Designing an antibody Fv against bacterial 8-oxo-dGTP diphosphatase

The surface this antibody covers on bacterial 8-oxo-dGTP diphosphatase takes in a glutamate-rich helix, short stretches of strand and several surrounding loops.

The target sequence is: MAERFLQPDGHLHGVVVACQRADGRWLMIRRSSSVPAPLKVCFPGGALDEGEDQETTLVREMQEELGAIVEPIQCVWNHRWPDRALTLWGWLAELKSTTLTPSPDEVHEILWLSETEALSHPDVLPNTDKFLAALRQAMG

The starting Fv is: VH: EVQLVESGGGLVQPGGSLRLSCAASGFTFSNYRISWVRQAPGKGLEWVSLIYFNGKTYYADSVKGRFIISRDNSKNTLYLQMNSLRAEDTAVYYCARVRSLMKKPVWGQGTTVTVSS VL: DIQLTQSPSFLSASVGDRVTITCRASQGNIYSSAWYQQKPGKAPKLLIYGADYLYSGVPSRFSGSGSGTEFKLTISSLQPEDFATYYCQQGVRGGSPTFGQGTRLEIK

This is the structural model for those sequences.
Amino acid sequence: MAERFLQPDGHLHGVVVACQRADGRWLMIRRSSSVPAPLKVCFPGGALDEGEDQETTLVREMQEELGAIVEPIQCVWNHRWPDRALTLWGWLAELKSTTLTPSPDEVHEILWLSETEALSHPDVLPNTDKFLAALRQAMG
Amino acid sequence: EVQLVESGGGLVQPGGSLRLSCAASGFTFSNYRISWVRQAPGKGLEWVSLIYFNGKTYYADSVKGRFIISRDNSKNTLYLQMNSLRAEDTAVYYCARVRSLMKKPVWGQGTTVTVSS
Amino acid sequence: DIQLTQSPSFLSASVGDRVTITCRASQGNIYSSAWYQQKPGKAPKLLIYGADYLYSGVPSRFSGSGSGTEFKLTISSLQPEDFATYYCQQGVRGGSPTFGQGTRLEIK
């Protein structure tokens, strides 16, 4: 069994970023066929570079994945996957861009989903329900 | 498919100049930071320069002050202006889109620069 | 800046051997990893990216692993076509890729 590449705590760290449109729908993506977890539906995000903090990472990843300008608001969630040595940090952010330019090699499509649509989507990644619950709590 | 195609290599005398181009296709070029990486004959890979999506630039010490990286997002093209060339700049030059962890890097096929009297 | 050191720099092995090449970073927390194979006169060929993801078309005898600042490429049963130089790439600090010095693998 191959050992995973790890941070000092033994985990790979990443961010997922939640931006909400005025109608309450969340900015989500369907991953391309050429990335890990192909064609799955998730919040946009990515891994921390060496020496980056979470806010810097989320701004950079939103630009690279979607051409999106965002302002970080608050980290509201984290989740550890011990079997994958992965920790994700869930952030609420404000979308400043009116136009998105996703790269088709990384993003198959942009989806604007309500909480209900995301939770019932057959391709949504596991634990999306927990992040959405944390978002609801933080915004209440 | 994602492609990076380098061009503009050739033979040049020491002290001369050369401009390399890298044409990008199959991805949203303007979103990404892009690097130049070179490999001298019989040697390992050496990072040369990087330009961010917002235009900020970075250079290896060995080329600072002599090389200028730039991009034209309307043409999906990365450039490397190489000035005051030296024999040690002789290499195959690649452009590369190198991403954060868990994301696939993309490499071009390279263009050869030879600096010789 | 991050320095990557590969070991060994040179390796001679027989067909069928299990071969491990190690890449060590000078600082902790380097987590971007890719392994490349390069044959004379050719561009580097991606083998492994994102820690342990095998690139499409790469034989399953290649695998990646690691912990802390140390990362490994393993060839479980060396084949004659595996004669090449191997490079690690780690760390995208500020977006700048960092490369190891290379490991030249020769078949006995």

Every structure and outcome here comes from computation, and no affinity has been measured. Numbering runs sequentially along each chain. Antibody residues carry VH or VL, and residues with no chain label belong to the target. Each mutant is built on the running best, initially the starting Fv, and compared with it.

What does VH S100R do in CDR-H3? Predicted affinity decreases sharply. The serine hydrogen-bonds to E61, whereas the arginine mutant has no reliably modelled binding mode. A positive charge might seem to suit a glutamate, but the long side chain may not fit here.

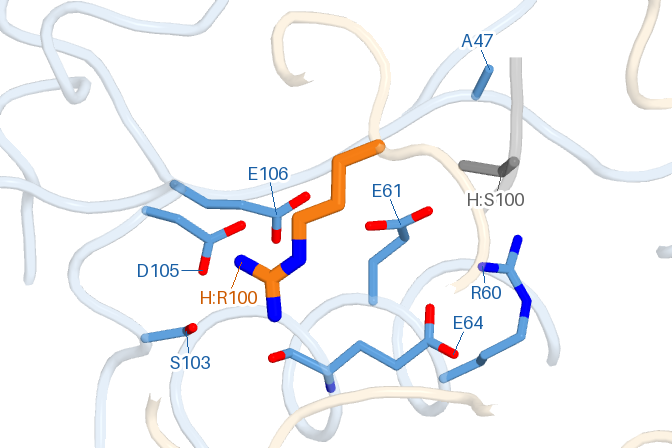
VH S100R is laid onto the earlier pose near A47, R60, E61 and E64, with the old side chain gray, the new one orange and target residues blue. Each close-up shows one of several predicted models, with close polar atoms joined by dashes; the discussion ignores those that don't recur across predictions.

How does VH Y52A/R99Y fare? It is strongly disfavored by the calculation. VH Y52 only grazes R60, but VH R99 forms salt bridges with E61, E64 and E106. The mutant cannot be placed with confidence. Losing the charge is the likelier cause, though the pair does not separate the mutations.

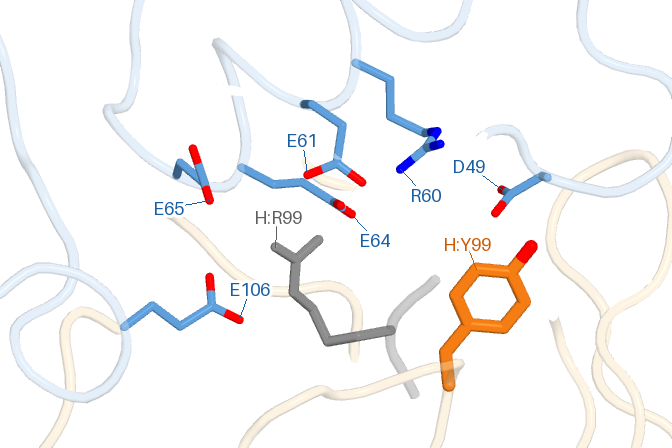
VH R99Y is overlaid on the earlier pose beside R60, E61, E64 and E106.

What about VH R99N alone? Computed binding goes far down, and the model settles on no convincing complex. Asparagine is polar but short and neutral, so it probably cannot replace arginine among the glutamates.

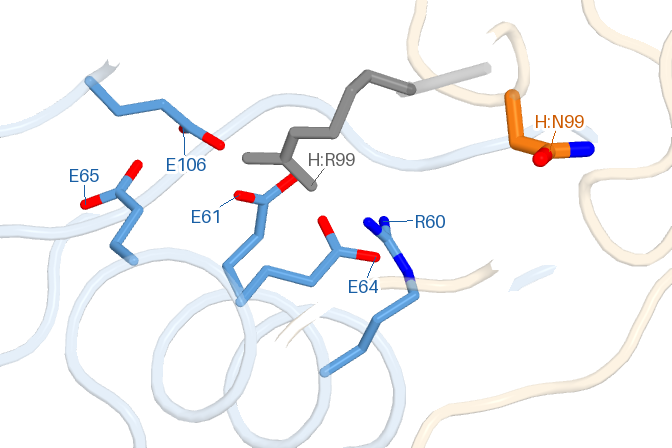
VH R99N is shown with R60, E61, E64, E65 and E106.

Does VL R93L, in CDR-L3, help or hurt? It is expected to hurt. The arginine rests against E50 and forms a salt bridge with it. Leucine offers bulk without charge, which may account for the decline, although its own placement is uncertain.

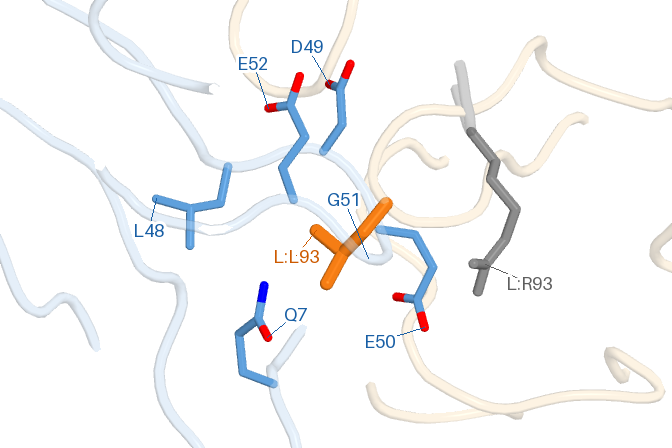
VL R93L is superimposed on the earlier pose near D49, E50 and E52.

What happens with VH R99L/VL Y49W? Predicted affinity decreases steeply, and no dependable pose emerges. Leucine cannot make the salt bridges of VH R99, while the framework residue VL Y49 starts with only faint contact to S34 and P36. The lost charge is again a plausible reason, and the tryptophan's own effect is unknown.

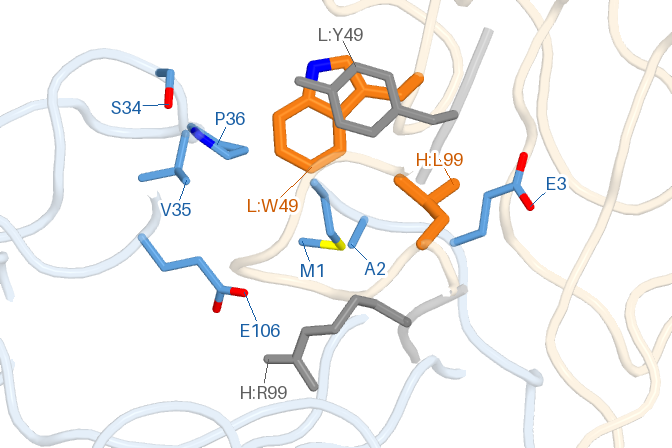
The VH R99L/VL Y49W mutant is shown with S34, V35, P36 and E106.

How does the complex respond to VH L101G in CDR-H3? Computed binding goes up, and this mutant becomes the running best. The leucine lies against L12 and A47, whereas glycine only brushes A47. Next door, VH S100 trades its hydrogen bond to E61 for one to D49 and settles against A47, while VL R93 stops packing against E50. Glycine may let the loop seat itself better, outweighing the lost hydrophobic contact.

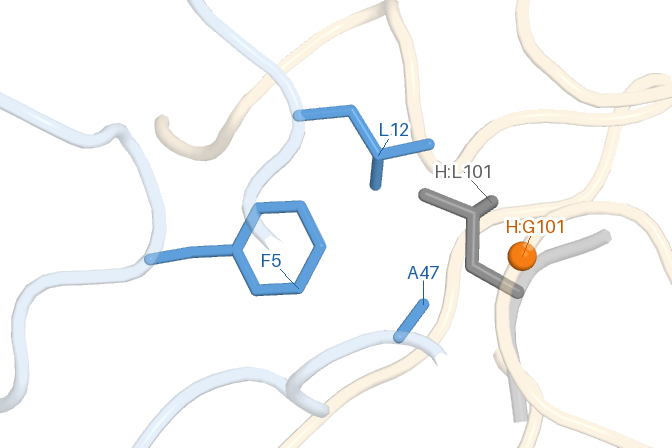
VH L101G is shown beside F5, L12 and A47.

What follows from VL G94N in CDR-L3? The calculation favors it, and it is carried forward. Both glycine and asparagine merely skim D49 and E50, and VL N29 loses a hydrogen bond to the H11 backbone. These contacts do not explain the gain.

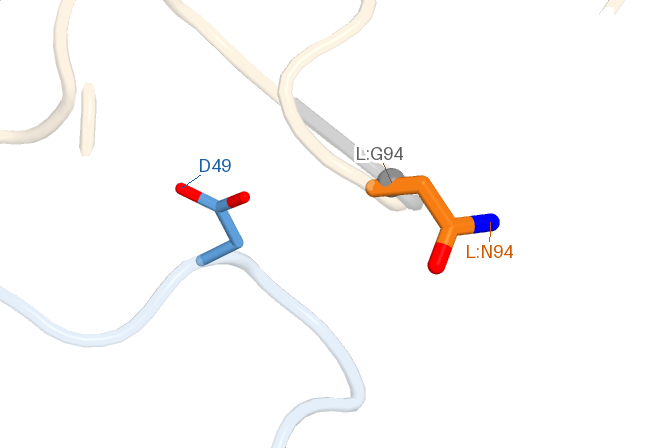
VL G94N is shown near D49.

Where does VH N54D/VL V92S lead? Predicted affinity increases, and both mutations join the running best. VH position 54, in CDR-H2, has no lasting target contact before or after. In CDR-L3, a backbone-to-backbone hydrogen bond between VL V92 and E50 gives way to one from the serine to E50. The VL R93 backbone also gains a bond to E50, although the VL G95 backbone loses one to D49 and VL D1 comes near the like-charged E50. A better polar fit around E50 is plausible, but neither mutation can be credited alone.

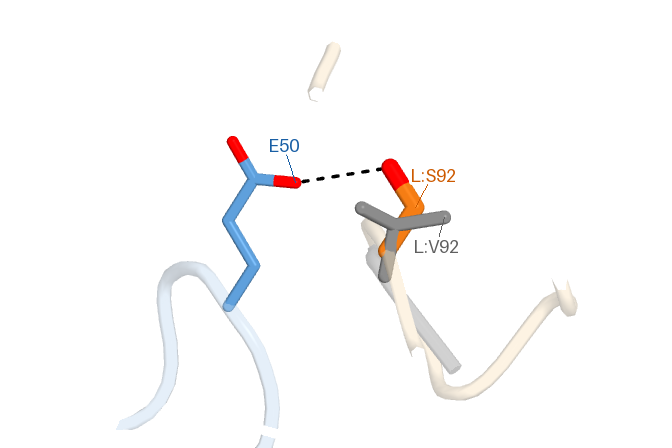
VL V92S is shown next to E50.

What is the effect of VH R99K? Computed binding goes down a long way. Lysine still pairs with E61, E64 and E106, but it leans on E106 instead of E64. Elsewhere, VH R97 loses its salt bridge to E106 as VH K103 gains one, and hydrogen bonds shift around S103. Charge alone seems insufficient, so the reach and broad guanidinium group of arginine probably matter too.

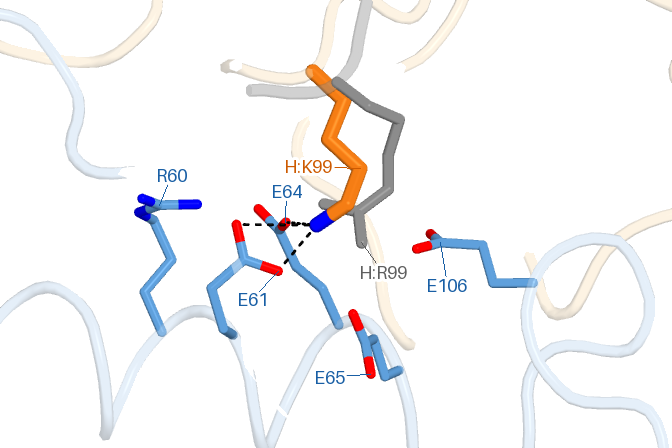
VH R99K is shown among R60, E61, E64, E65 and E106.

How does VH T28E perform in CDR-H1? It is disfavored by the calculation. Threonine sits against S103 and hydrogen-bonds to the P102 backbone. Glutamate keeps the main-chain bond to S103 but lies against T101 and loses the P102 bond. Despite new contacts elsewhere, a small hydrogen-bond donor appears to suit this loop better.

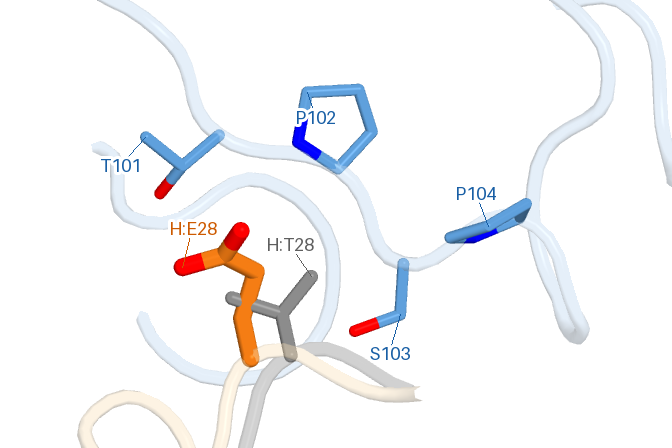
VH T28E is shown along T101, P102, S103 and P104.

And VH F53D, in CDR-H2? Predicted affinity decreases. The ring spreads across R60, Q63 and E64 on the helix, while aspartate keeps only Q63. The smaller contact surface, perhaps along with a negative charge near E64, is the likely cost.

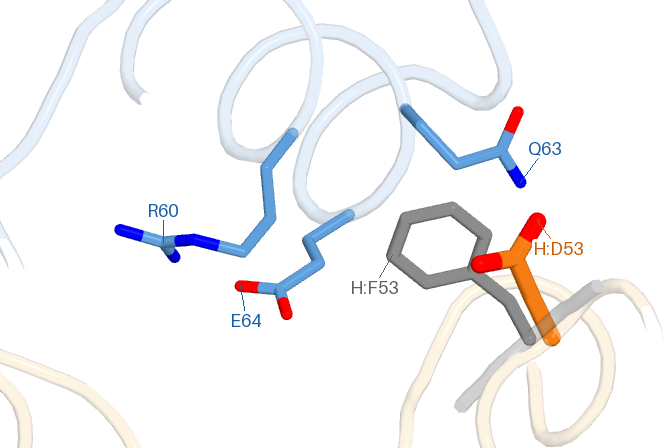
VH F53D is shown with R60, Q63 and E64.

Which way does VH S100D move the prediction? It is expected to hurt badly. In the running best, the serine touches A47 and hydrogen-bonds to D49 and R60, but with aspartate the pose is unresolved. Repulsion from nearby acids is possible. Since arginine also fares poorly in the starting Fv, the site may need a small, neutral residue.

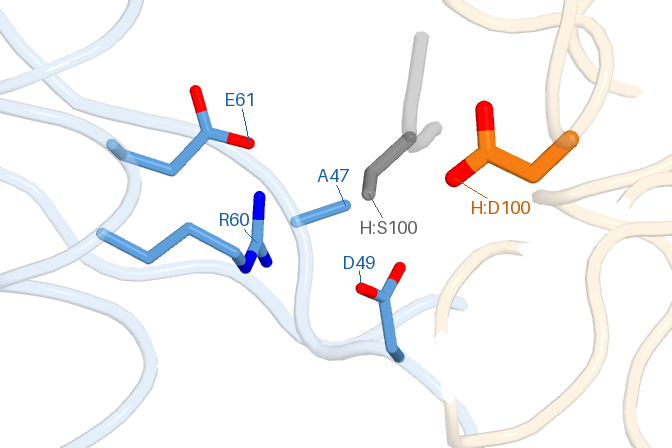
VH S100D is laid onto the earlier pose near A47, D49, R60 and E61.

What comes of VH Y32T in CDR-H1? Computed binding goes down. Tyrosine fits against E64, S103 and E106 and hydrogen-bonds to S103 and E106. Threonine hardly reaches E64, which suggests that its hydroxyl sits on too short a side chain to do the same work.

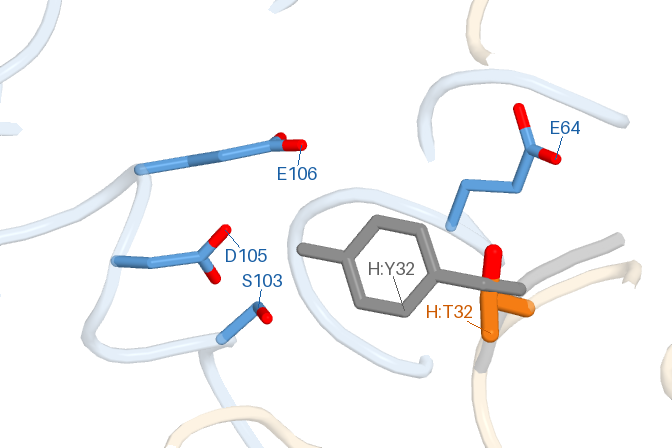
VH Y32T is shown with E64, S103, D105 and E106.

How do the mutations in VH T28E/R99K behave together? The calculation strongly disfavors them and finds no trustworthy pose. The pair replaces both the threonine that bonds to P102 and the arginine among the glutamates. Each mutation is disfavored alone, and there is no sign that they compensate for each other.

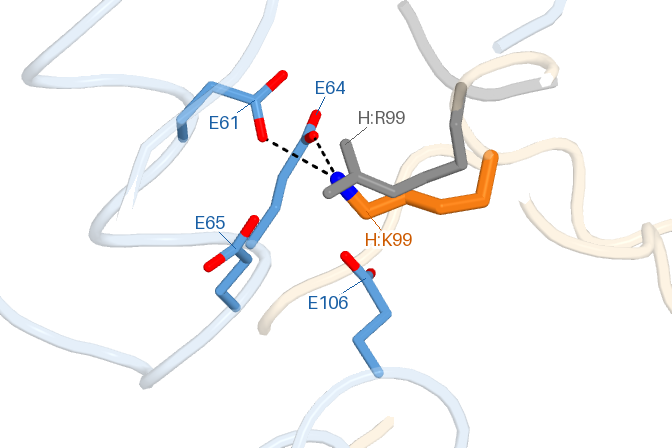
VH R99K in the double mutant is shown with E61, E64, E65 and E106.

What does VL I30L change in CDR-L1? Predicted affinity decreases greatly. Isoleucine nestles against G10, H11 and L12, with a backbone-to-backbone hydrogen bond to H11. Leucine instead meets F5, Q7 and P8, and its backbone pairs with L6. Moving the side chain's branch point seems to shift how the loop lines up with this part of the target.

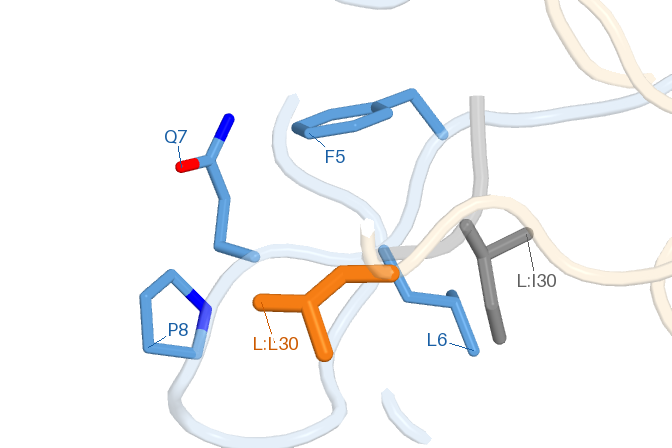
VL I30L is shown with F5, L6, Q7 and P8, with the old binder laid onto the new pose.

What of VH K104F in CDR-H3? It is expected to hurt a great deal. The lysine makes only glancing contact with S34, and the mutant has no well-defined binding mode, so direct contacts leave the loss unexplained. An effect on loop shape or overall charge is possible.

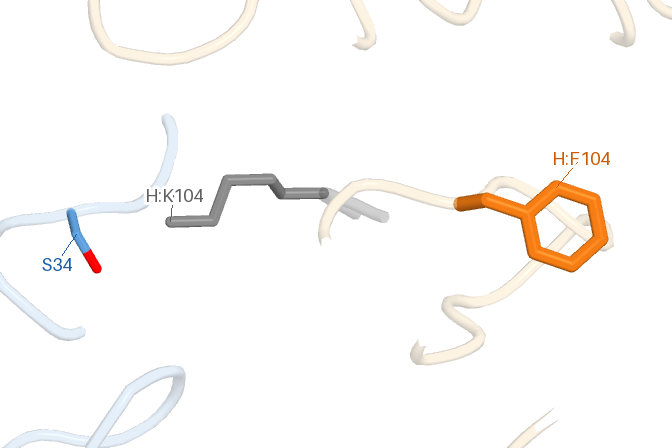
VH K104F is overlaid on the earlier pose near S34.

The best design overall carries VH N54D/L101G and VL V92S/G94N. Its predicted affinity is far above that of the starting Fv, and its interface is modelled with confidence.

Its sequence is: VH: EVQLVESGGGLVQPGGSLRLSCAASGFTFSNYRISWVRQAPGKGLEWVSLIYFDGKTYYADSVKGRFIISRDNSKNTLYLQMNSLRAEDTAVYYCARVRSGMKKPVWGQGTTVTVSS VL: DIQLTQSPSFLSASVGDRVTITCRASQGNIYSSAWYQQKPGKAPKLLIYGADYLYSGVPSRFSGSGSGTEFKLTISSLQPEDFATYYCQQGSRNGSPTFGQGTRLEIK

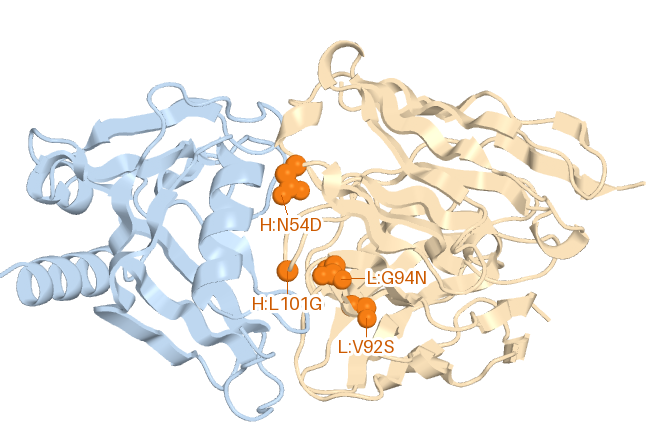
The whole final complex is shown with the target pale blue, the binder pale orange and the side chains that differ from the start as orange spheres.

The predictions favor a binder that meets this acidic surface with well-placed positive charges. Arginine at VH 99, facing E61, E64 and E106, is the clearest preference, since even lysine is a poor substitute. VH R33, VH R97 and VH K103 add salt bridges, though no mutant tests them. Around this core, the calculation prefers aromatic rings at VH Y32 and VH F53, small hydroxyl side chains at VH T28 and VH S100, isoleucine at VL 30 and arginine at VL 93, beside E50.

The predicted gains come from glycine at VH 101, asparagine at VL 94, and aspartate at VH 54 together with serine at VL 92. The predictions argue against acids at VH 28, VH 53 or VH 100, arginine at VH 100 and phenylalanine at VH 104. They also caution against assuming that a conservative mutation, or one at a position with little contact, is harmless.